An antibody Fv against an alphaproteobacterial head-tail adaptor protein

We start with an antibody Fv that cradles the N-terminus of a head-tail adaptor protein from Alphaproteobacteria between its VH and VL domains. Everything said here about structures and binding outcomes is computed, not measured.

The target sequence, possibly one domain of the protein: MIGALRHKIELLTPERTEDEAGGASIAYMPGPELWADVERLSSTRDFAGDRENRLKRIAATIRFRADIALGTRLVFAGETYETVSIESGDGREKRLTLICEEILS

The starting design: VH: QVQLLQGGAGLLKPSETLSLTCAVYGGSVSNFNWSWIRQPPGKGLEWIGEITPFGRTNYNPSLESRISISVDTSKNQVFLRVRFVTAADTAVYFCSGDREDIFDDDEVDIWGQGTMVTVSS VL: DIVMTQSPLSLPVTPGEPASISCRSSQSLEDEFGIGSLVWYLQKPGQAPHLLIYLTDERASGVPGRFSGSGSGTDFTLKISRVEVEDVGVYYCMQVRQKPFTFGQGTKLEIK

Here is the predicted structure of the unmutated complex.
């Protein structure tokens, strides 16, 4: 019975390809869908008075996974986010909280 | 596929303790939130409570003083106890699980077959 | 506790015709993102309930496309675009916004 985690997120899988000029590009492909507990965060003070103050921030709490890192991207409610920090719960909860910032097109 | 098989006593006298089991096959009991839901004959559904994979319980306040939900990882089973039963506890009792860690089409919503419990006078 | 009220409680339908079931909550089921914590279950005769819709409008795996959910705030609807004989049973809405989780009274869908 659904009840404990109320939000669905989609992780994105980075795919690196070389172009003909010898550079590289990164495409983000659909990855696994996860149950998460998502909360809205206020803007950070790091760039007060800048358009970056208007970027949405979320905290997404998921069960522990080894493939989560800084820069991990996810989709929530039709918007793409990038992980800027990772917080562990206490040692018995086996949960990770991803602090994410919106990526505008 | 994860499957649930329910067991336990189906006929009780007033003031006895209801004890039900939910055996988990094809998966670990530790990967799911477990809920108990009951349905009196011919009536609607009532959420009784839950236990998280970490062992934290949440109970319906209407029953909180009389119930306990627990998990035995060595037996891969979920348990429900309801103390001091009355005729009002006569119902079909369901165990149900939802997978916490990933979104999996086959494990989003898993129900046992139900156990009819009758409390006589 | 959040009270869930369904209407109608009995819904006789001719196969091939549409059906609509209403569910109202005593308080908003929306979170801070505007996502409604509402679930729809179908209980077929002699069976346990099974999931149809979660998060107001998300179809569970294996649920036919003729089922759709909608709504916001306190008002929610389940629609069946063309009822089939296999759709008979009792439909329940359930809120998972706050504990205790609570169900509507159920809507019994029957073939005329």
């Amino acid at each position: 019975m659904i009840g404990a985690l109320r939000h669905k997120i989609e992780l994105l899988t980075p795919e690196r390809t070389e172009d003909e000029a010898g550079g590289a590009s990164i495409a983000y492909m659909p990855g696994p869908e996860l149950w998460a507990d998502v909360e809205r965060l206020s803007s950070t003070r790091d760039f007060a008075g800048d358009r970056e103050n208007r970027l949405k921030r979320i905290a997404a709490t998921i069960r522990f996974r080894a493939d989560i890192a800084l820069g991990t991207r996810l989709v929530f409610a039709g918007e793409t986010y990038e992980t800027v920090s990772i917080e562990s719960g206490d040692g018995r909860e086996k949960r990770l909280t991803l602090i994410c910032e919106e990526i505008l097109s | 596929q994860v499957q649930l098989l329910q067991g336990g006593a189906g006929l009780l006298k007033p003031s006895e303790t209801l004890s039900l089991t939910c055996a988990v096959y094809g998966g670990s009991v530790s990967n799911f939130n477990w809920s108990w839901i009951r349905q009196p004959p011919g009536k609607g559904l009532e959420w009784i409570g839950e236990i998280t994979p970490f062992g934290r319980t949440n109970y319906n306040p209407s029953l909180e003083s009389r119930i306990s939900i627990s998990v035995d990882t060595s037996k891969n089973q979920v348990f429900l106890r309801v103390r001091f039963v009355t005729a009002a506890d006569t119902a079909v009792y369901f165990c149900s699980g939802d997978r916490e860690d990933i979104f999996d089409d086959d494990e989003v919503d898993i129900w046992g077959q139900g156990t009819m419990v009758t409390v006589s006078s | 506790d959040i009270v869930m009220t369904q209407s109608p409680l009995s819904l006789p339908v001719t196969p091939g015709e549409p059906a609509s079931i209403s569910c109202r909550s005593s308080q908003s089921l929306e979170d801070e993102f505007g996502i409604g914590s509402l679930v729809w279950y179908l209980q077929k005769p002699g069976q346990a309930p099974h999931l149809l819709i979660y998060l107001t409008d998300e179809r569970a795996s294996g649920v036919p496309g003729r089922f759709s959910g909608s709504g916001s705030g306190t008002d929610f609807t389940l629609k069946i675009s063309r009822v089939e004989v296999e759709d008979v049973g009792v439909y329940y809405c359930m809120q998972v916004r706050q504990k205790p989780f609570t169900f509507g009274q159920g809507t019994k869908l029957e073939i005329k």

Numbering is sequential along each chain, and residues without a VH or VL label are the target's. Met1 lies among VH Ile37, VH Trp47, VH Trp111 and VL Tyr41, hydrogen-bonded to VH Ser96 and VH Gly97. CDR-H3 reaches across to the strand carrying Trp35 and to Arg63, while CDR-L1 covers the patch around Arg40 and Phe76. Each mutant is built from, and compared with, the best design so far, our working design.

The first mutant, VH Phe54→Tyr/Asp98→Ile/Phe103→Lys with VL Phe33→Thr, underperforms badly in silico. It has no reliable pose, so we can reason only from the old contacts. VH Phe103 lay against Lys8 and Glu33 through Trp35, and VL Phe33 against Val38 through Arg40, Ile58 and Phe76. Losing these broad aromatic surfaces is a plausible cause.

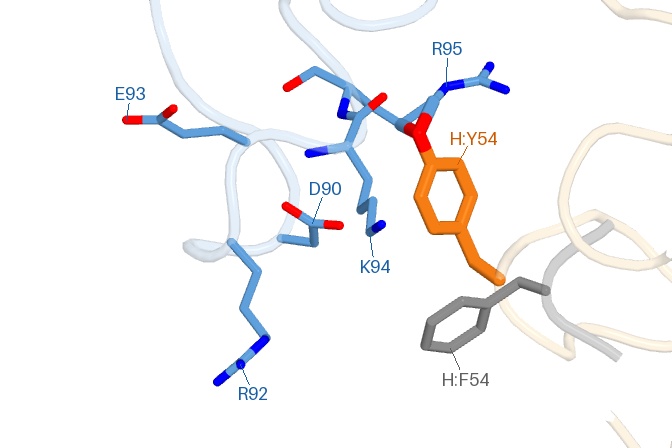
VH Phe54→Tyr near Glu93, Lys94 and Arg95, with the old side chain gray, the new one orange and target residues blue. In every panel, a dashed line is a polar contact in that particular model; the text goes by what most predictions agree on, which may be fewer bonds.

VH Asn31→Gly/Asn33→Leu/Glu100→Asn with VL Phe101→Tyr comes out far behind in the prediction, also without a dependable pose. Neutral asparagine cannot keep the salt bridges from VH Glu100 to Arg63 and Arg95, but the changes beside Gly3 and Ala4 could matter as much.

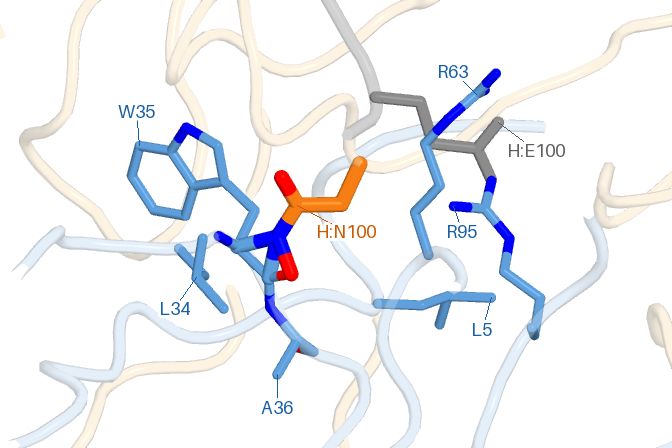
VH Glu100→Asn with Leu5, Trp35, Arg63 and Arg95.

Next, VH Pro53→Tyr/Asp98→Phe/Asp101→Glu outperforms the start in silico and becomes the working design. Where proline only grazed Arg63, VH Tyr53 lies along Arg63, Lys94 and Arg95. VH Phe98 replaces a charge beside greasy Met1 and Ile2 and also reaches Trp35. The longer VH Glu101 forms a salt bridge with Arg65 and a backbone hydrogen bond with Trp35. Any of these may help, and the gain comes even though VH Glu100 loses its salt bridges.

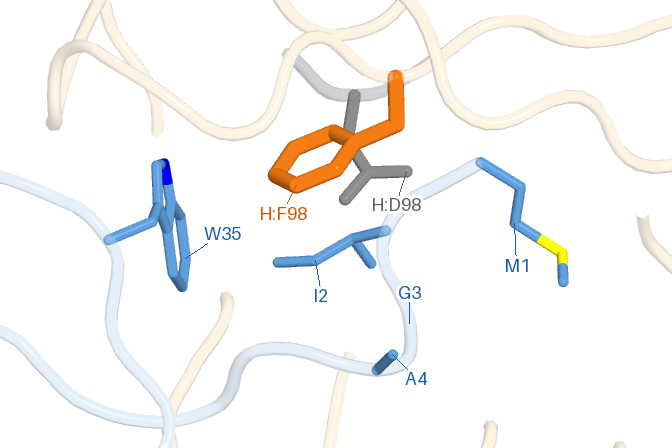
VH Asp98→Phe with Met1, Ile2 and Trp35.

With VH Glu101→Asp and VL Ser37→Asp/Glu58→Met, the prediction falls behind. Back at aspartate, VH position 101 loses its bonds to Arg65 and Trp35, suggesting that reach matters as well as charge. VL Met58 also gives up the salt bridge to Lys8, so the cost may be shared.

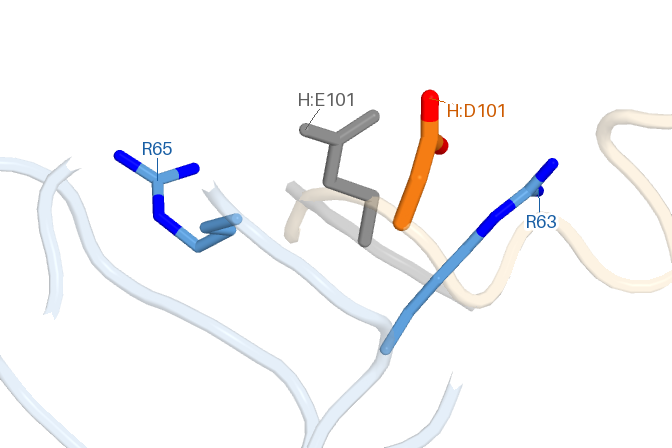
VH Glu101→Asp beside Arg63 and Arg65.

VH Phe32→Ala/Ser35→Thr/Ser96→Ile/Ile102→Phe underperforms in silico. VH Phe102 gains a hold on Leu34, but VH Ile96 loses serine's hydrogen bond to Met1, which slips away from VH Ile37, VH Trp47 and VH Trp111. Bulkier side chains probably crowd this pocket.

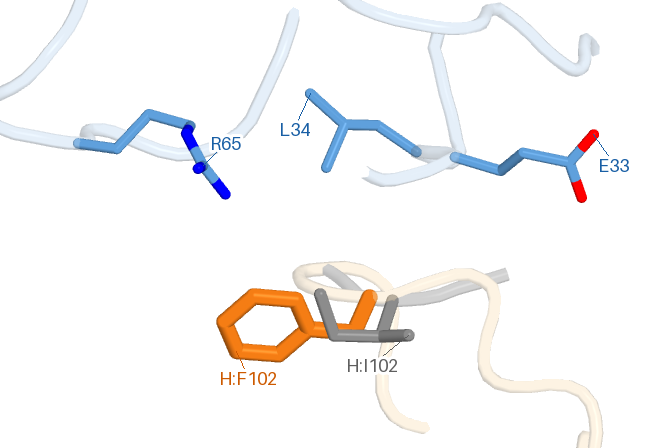
VH Ile102→Phe with Glu33, Leu34 and Arg65.

The mutant VH Ser30→Gly/Ser35→Ala/Phe98→Pro/Glu100→Asp lands far behind in the prediction, and its pose is uncertain. Proline removes the ring that covered Met1, Ile2 and Trp35, while the shorter VH Asp100 may miss the Leu5 backbone that glutamate bonded to.

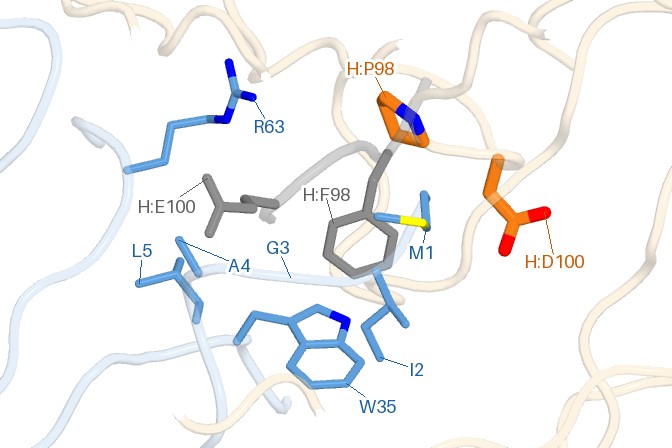
VH Glu100→Asp/Phe98→Pro overlaid on the working design's pose, with Met1 through Leu5, Trp35 and Arg63.

VH Glu100→Pro with VL Ile35→Thr/Tyr54→Gln/Arg97→Phe underperforms by a wide margin in silico, with no trustworthy pose. It removes the like charge of VL Arg97 near Arg6, but also strips nonpolar surface from VL position 54, beside Ile2 and Trp35, and VL position 35, beside Phe76. Proline may strain CDR-H3 too.

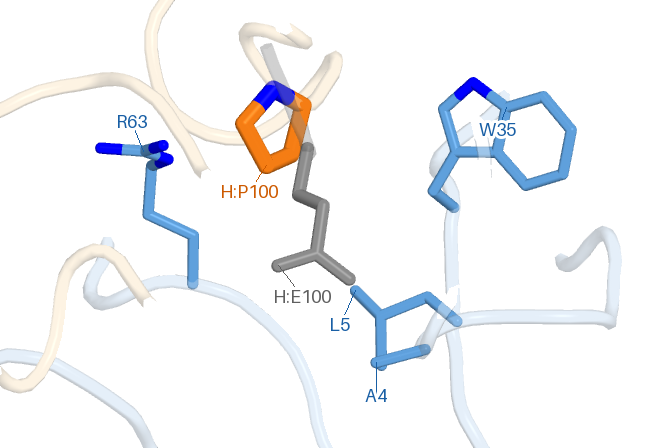
VH Glu100→Pro overlaid on the working design's pose, with Ala4, Leu5, Trp35 and Arg63.

For VH Tyr53→Gln/Phe103→Tyr with VL Asp31→Ser, the prediction is again far behind and the placement unresolved. Glutamine lacks the flat face that VH Tyr53 offered to Arg63, Lys94 and Arg95, and the hydrogen bond from VL Asp31 to His7 is at risk. We cannot separate out the added hydroxyl at VH position 103.

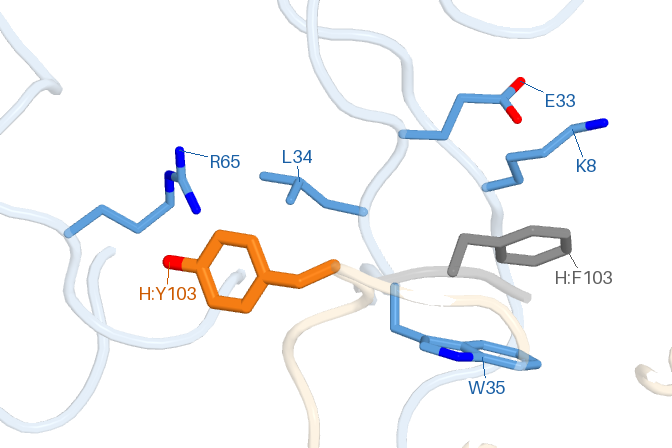
VH Phe103→Tyr overlaid on the working design's pose, with Lys8, Glu33, Leu34 and Trp35.

VH Phe32→Lys/Glu101→Gln/Ile102→Arg with VL Phe33→Met underperforms heavily in silico and yields no convincing pose. It removes the acid paired with Arg65 and adds positive charge near Arg63 and Arg65, so repulsion is a reasonable inference. The VL ring against Phe76 is gone as well.

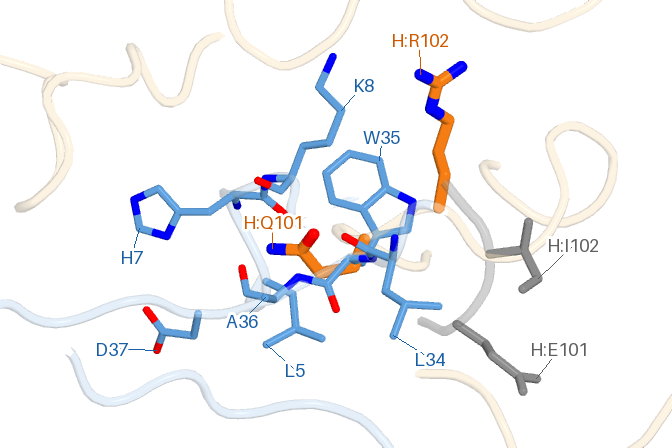
VH Glu101→Gln/Ile102→Arg overlaid on the working design's pose, with Leu34 through Asp37.

VH Phe103→Gln with VL Asp31→Gly/Glu32→Ile/Phe101→Trp comes out behind in the prediction, its pose in doubt. VL Asp31 and VL Glu32 had hydrogen-bonded to His7 and the Arg40 backbone, which the new side chains cannot do. Tryptophan may also be too large beside Gly3.

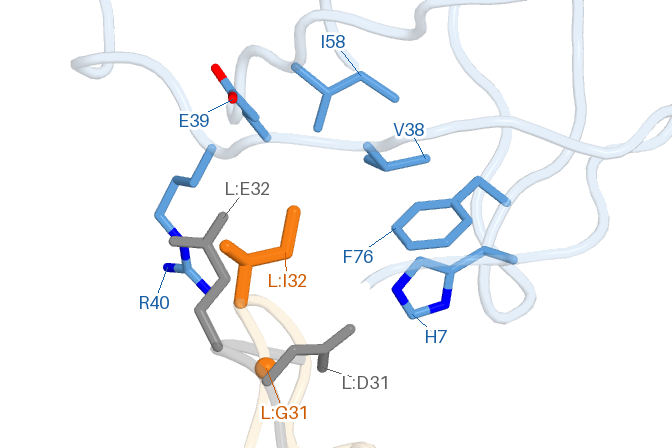
VL Glu32→Ile/Asp31→Gly with His7, Glu39 and Arg40.

Now VH Asn33→Asp/Phe54→Tyr/Ile102→Asn/Phe103→Pro outperforms in silico, and we carry it forward. VH Asp33 bonds to the Met1 backbone, and VH Tyr54 adds a hydrogen bond to Arg95, although Met1 loses some framework contact. VH Asn102 stays peripheral. VH Pro103 forfeits the backbone bond to Glu33 yet touches the same residues as phenylalanine, so this position evidently needs no aromatic ring. VH Tyr54 was also in the first mutant, a reminder that a group's outcome does not judge each member.

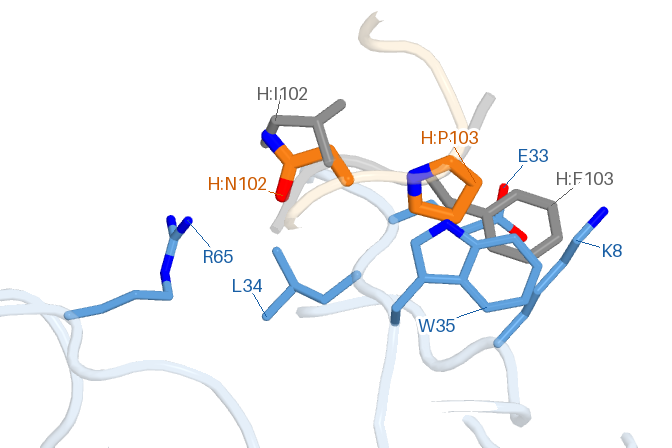
VH Phe103→Pro/Ile102→Asn with Lys8, Glu33, Leu34 and Trp35.

VH Tyr54→Asp/Phe98→Leu/Arg99→Asn/Asp104→Ser drops far behind in the prediction. This happens although VH Asn99 and VH Ser104 relieve like-charge pairings with Arg63 and Glu33. VH Asp54 keeps Lys94 but loses Arg95, and VH Asp33 lets go of Met1. An acid seems a poor substitute for a ring here, though the contacts hardly explain so large a drop.

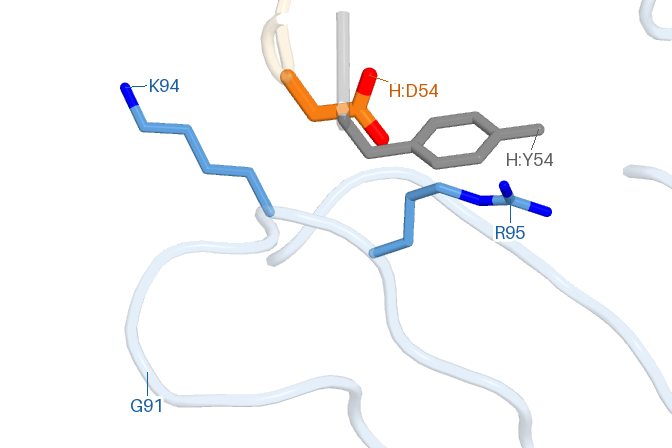
VH Tyr54→Asp with Gly91, Lys94 and Arg95.

VH Glu100→Val/Asp104→Ser/Val108→Tyr with VL Phe101→Tyr comes out ahead in the prediction and is our new working design. VH Val100 nestles against Leu5 and Arg63, and VH Tyr108 reaches Trp35, where valine had no lasting contact. VH Ser104 removes a charge near Glu33, and VL Tyr101 touches Gly3 as well as Met1. Met1 leaves VH Asp33 and returns to VH Ile37 and VH Trp47. Better nonpolar packing is a likely explanation, with no single mutation isolated.

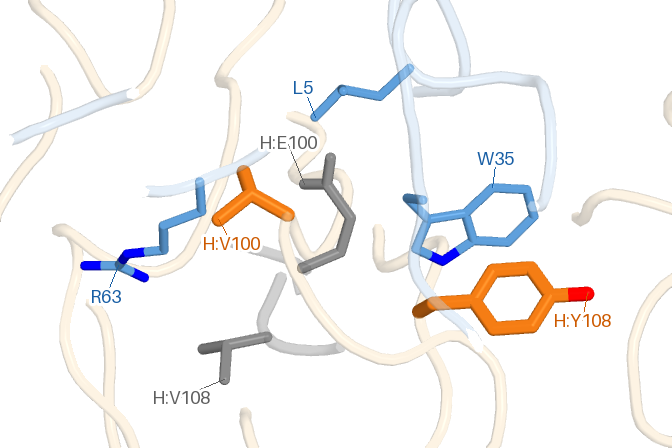
VH Glu100→Val/Val108→Tyr with Leu5, Trp35 and Arg63.

VH Ser96→Trp with VL Val39→Leu/Leu55→Ser/Met94→Thr underperforms severely in silico. The pose shifts, and the mutated positions lose their hold on Met1, Ile2, Arg6 and His7. Tryptophan probably takes up room that the N-terminus needs, while the smaller VL Thr94 and VL Ser55 offer less surface.

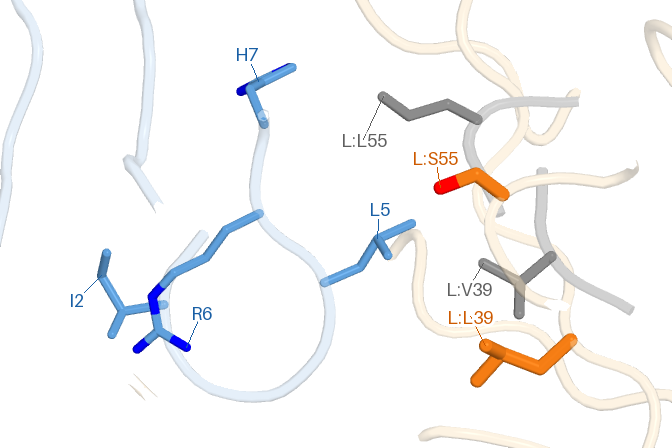
VL Leu55→Ser/Val39→Leu with Ile2, Leu5, Arg6 and His7.

VH Gly97→Leu with VL Glu32→Gln/Ile35→Leu/Leu55→Tyr ends up behind in the prediction. VH Leu97 keeps the backbone bond to Met1, VL Gln32 stays on Arg40, and VL Tyr55 trades contact with Arg6 for a hydrogen bond to His7. VL Tyr41 loses Met1 and Ile2, hinting at a disturbed pocket, but the cause is unclear.

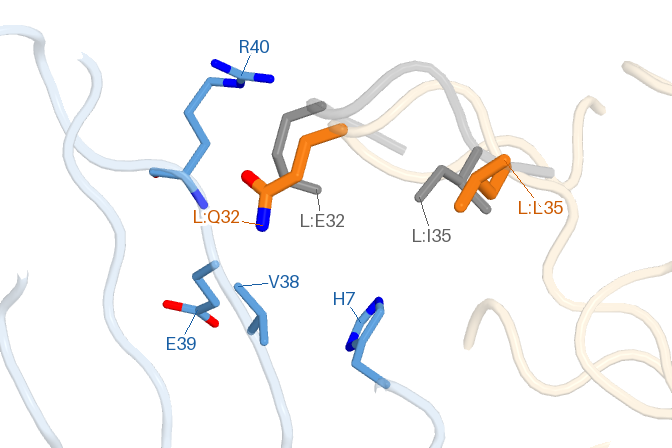
VL Glu32→Gln/Ile35→Leu with His7, Glu39 and Arg40.

VH Asn31→Asp/Ser96→Asn/Phe98→Ile with VL Tyr54→Lys underperforms greatly in silico. VH Asp31 gains a salt bridge to Arg63, but VH Asn96 loses Met1, and neither VH Ile98 nor VL Lys54 retains the old ring's contacts with Ile2 and Trp35. New charge pairing apparently cannot pay for that loss.

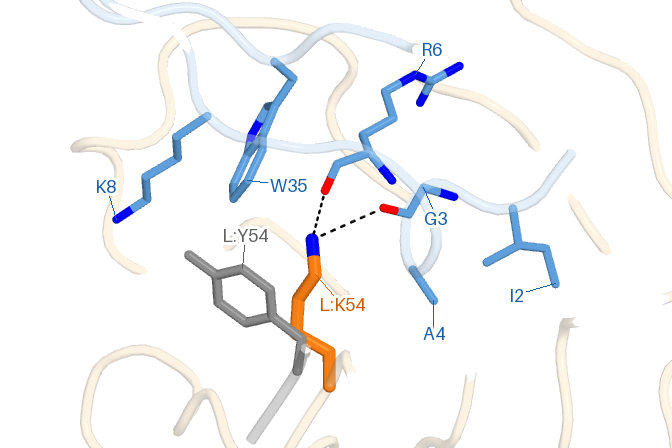
VL Tyr54→Lys with Ile2, Ala4, Arg6, Lys8 and Trp35.

The best design overall is therefore the one that introduced VH Val100, combining all three accepted mutants. It comes out far ahead of the start in the prediction, with a confidently modelled interface.

Its sequence: VH: QVQLLQGGAGLLKPSETLSLTCAVYGGSVSNFDWSWIRQPPGKGLEWIGEITYYGRTNYNPSLESRISISVDTSKNQVFLRVRFVTAADTAVYFCSGFRVENPSDDEYDIWGQGTMVTVSS VL: DIVMTQSPLSLPVTPGEPASISCRSSQSLEDEFGIGSLVWYLQKPGQAPHLLIYLTDERASGVPGRFSGSGSGTDFTLKISRVEVEDVGVYYCMQVRQKPYTFGQGTKLEIK

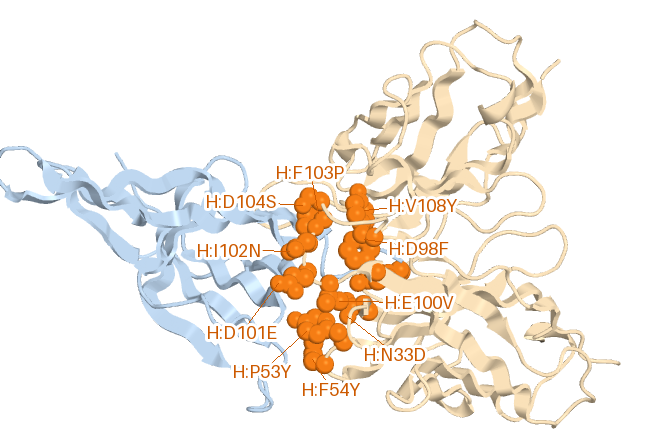
The final complex, target pale blue and binder pale orange, with side chains that differ from the start as orange spheres.

So what does this target want? Bearing in mind that mutations always came in groups, the predictions favor a snug, mostly nonpolar pocket for Met1 and Ile2, with small VH Ser96 and VH Gly97 supplying hydrogen bonds. They favor aromatic rings at VH positions 98 and 108 and VL position 54 around Trp35, compact valine at VH position 100 against Leu5, and a nonpolar residue, proline or phenylalanine, at VH position 103.

On the basic face, they favor tyrosines at VH positions 53 and 54 along Arg63, Lys94 and Arg95, and a glutamate at VH position 101 long enough to reach Arg65. In CDR-L1, they favor keeping VL Asp31 at His7 and VL Phe33 against Arg40 and Phe76. They disfavor enlarging VH Ser96, placing positive charge near Arg63 and Arg65, and trading the rings at VH positions 53 and 54 or VL position 54 for polar side chains.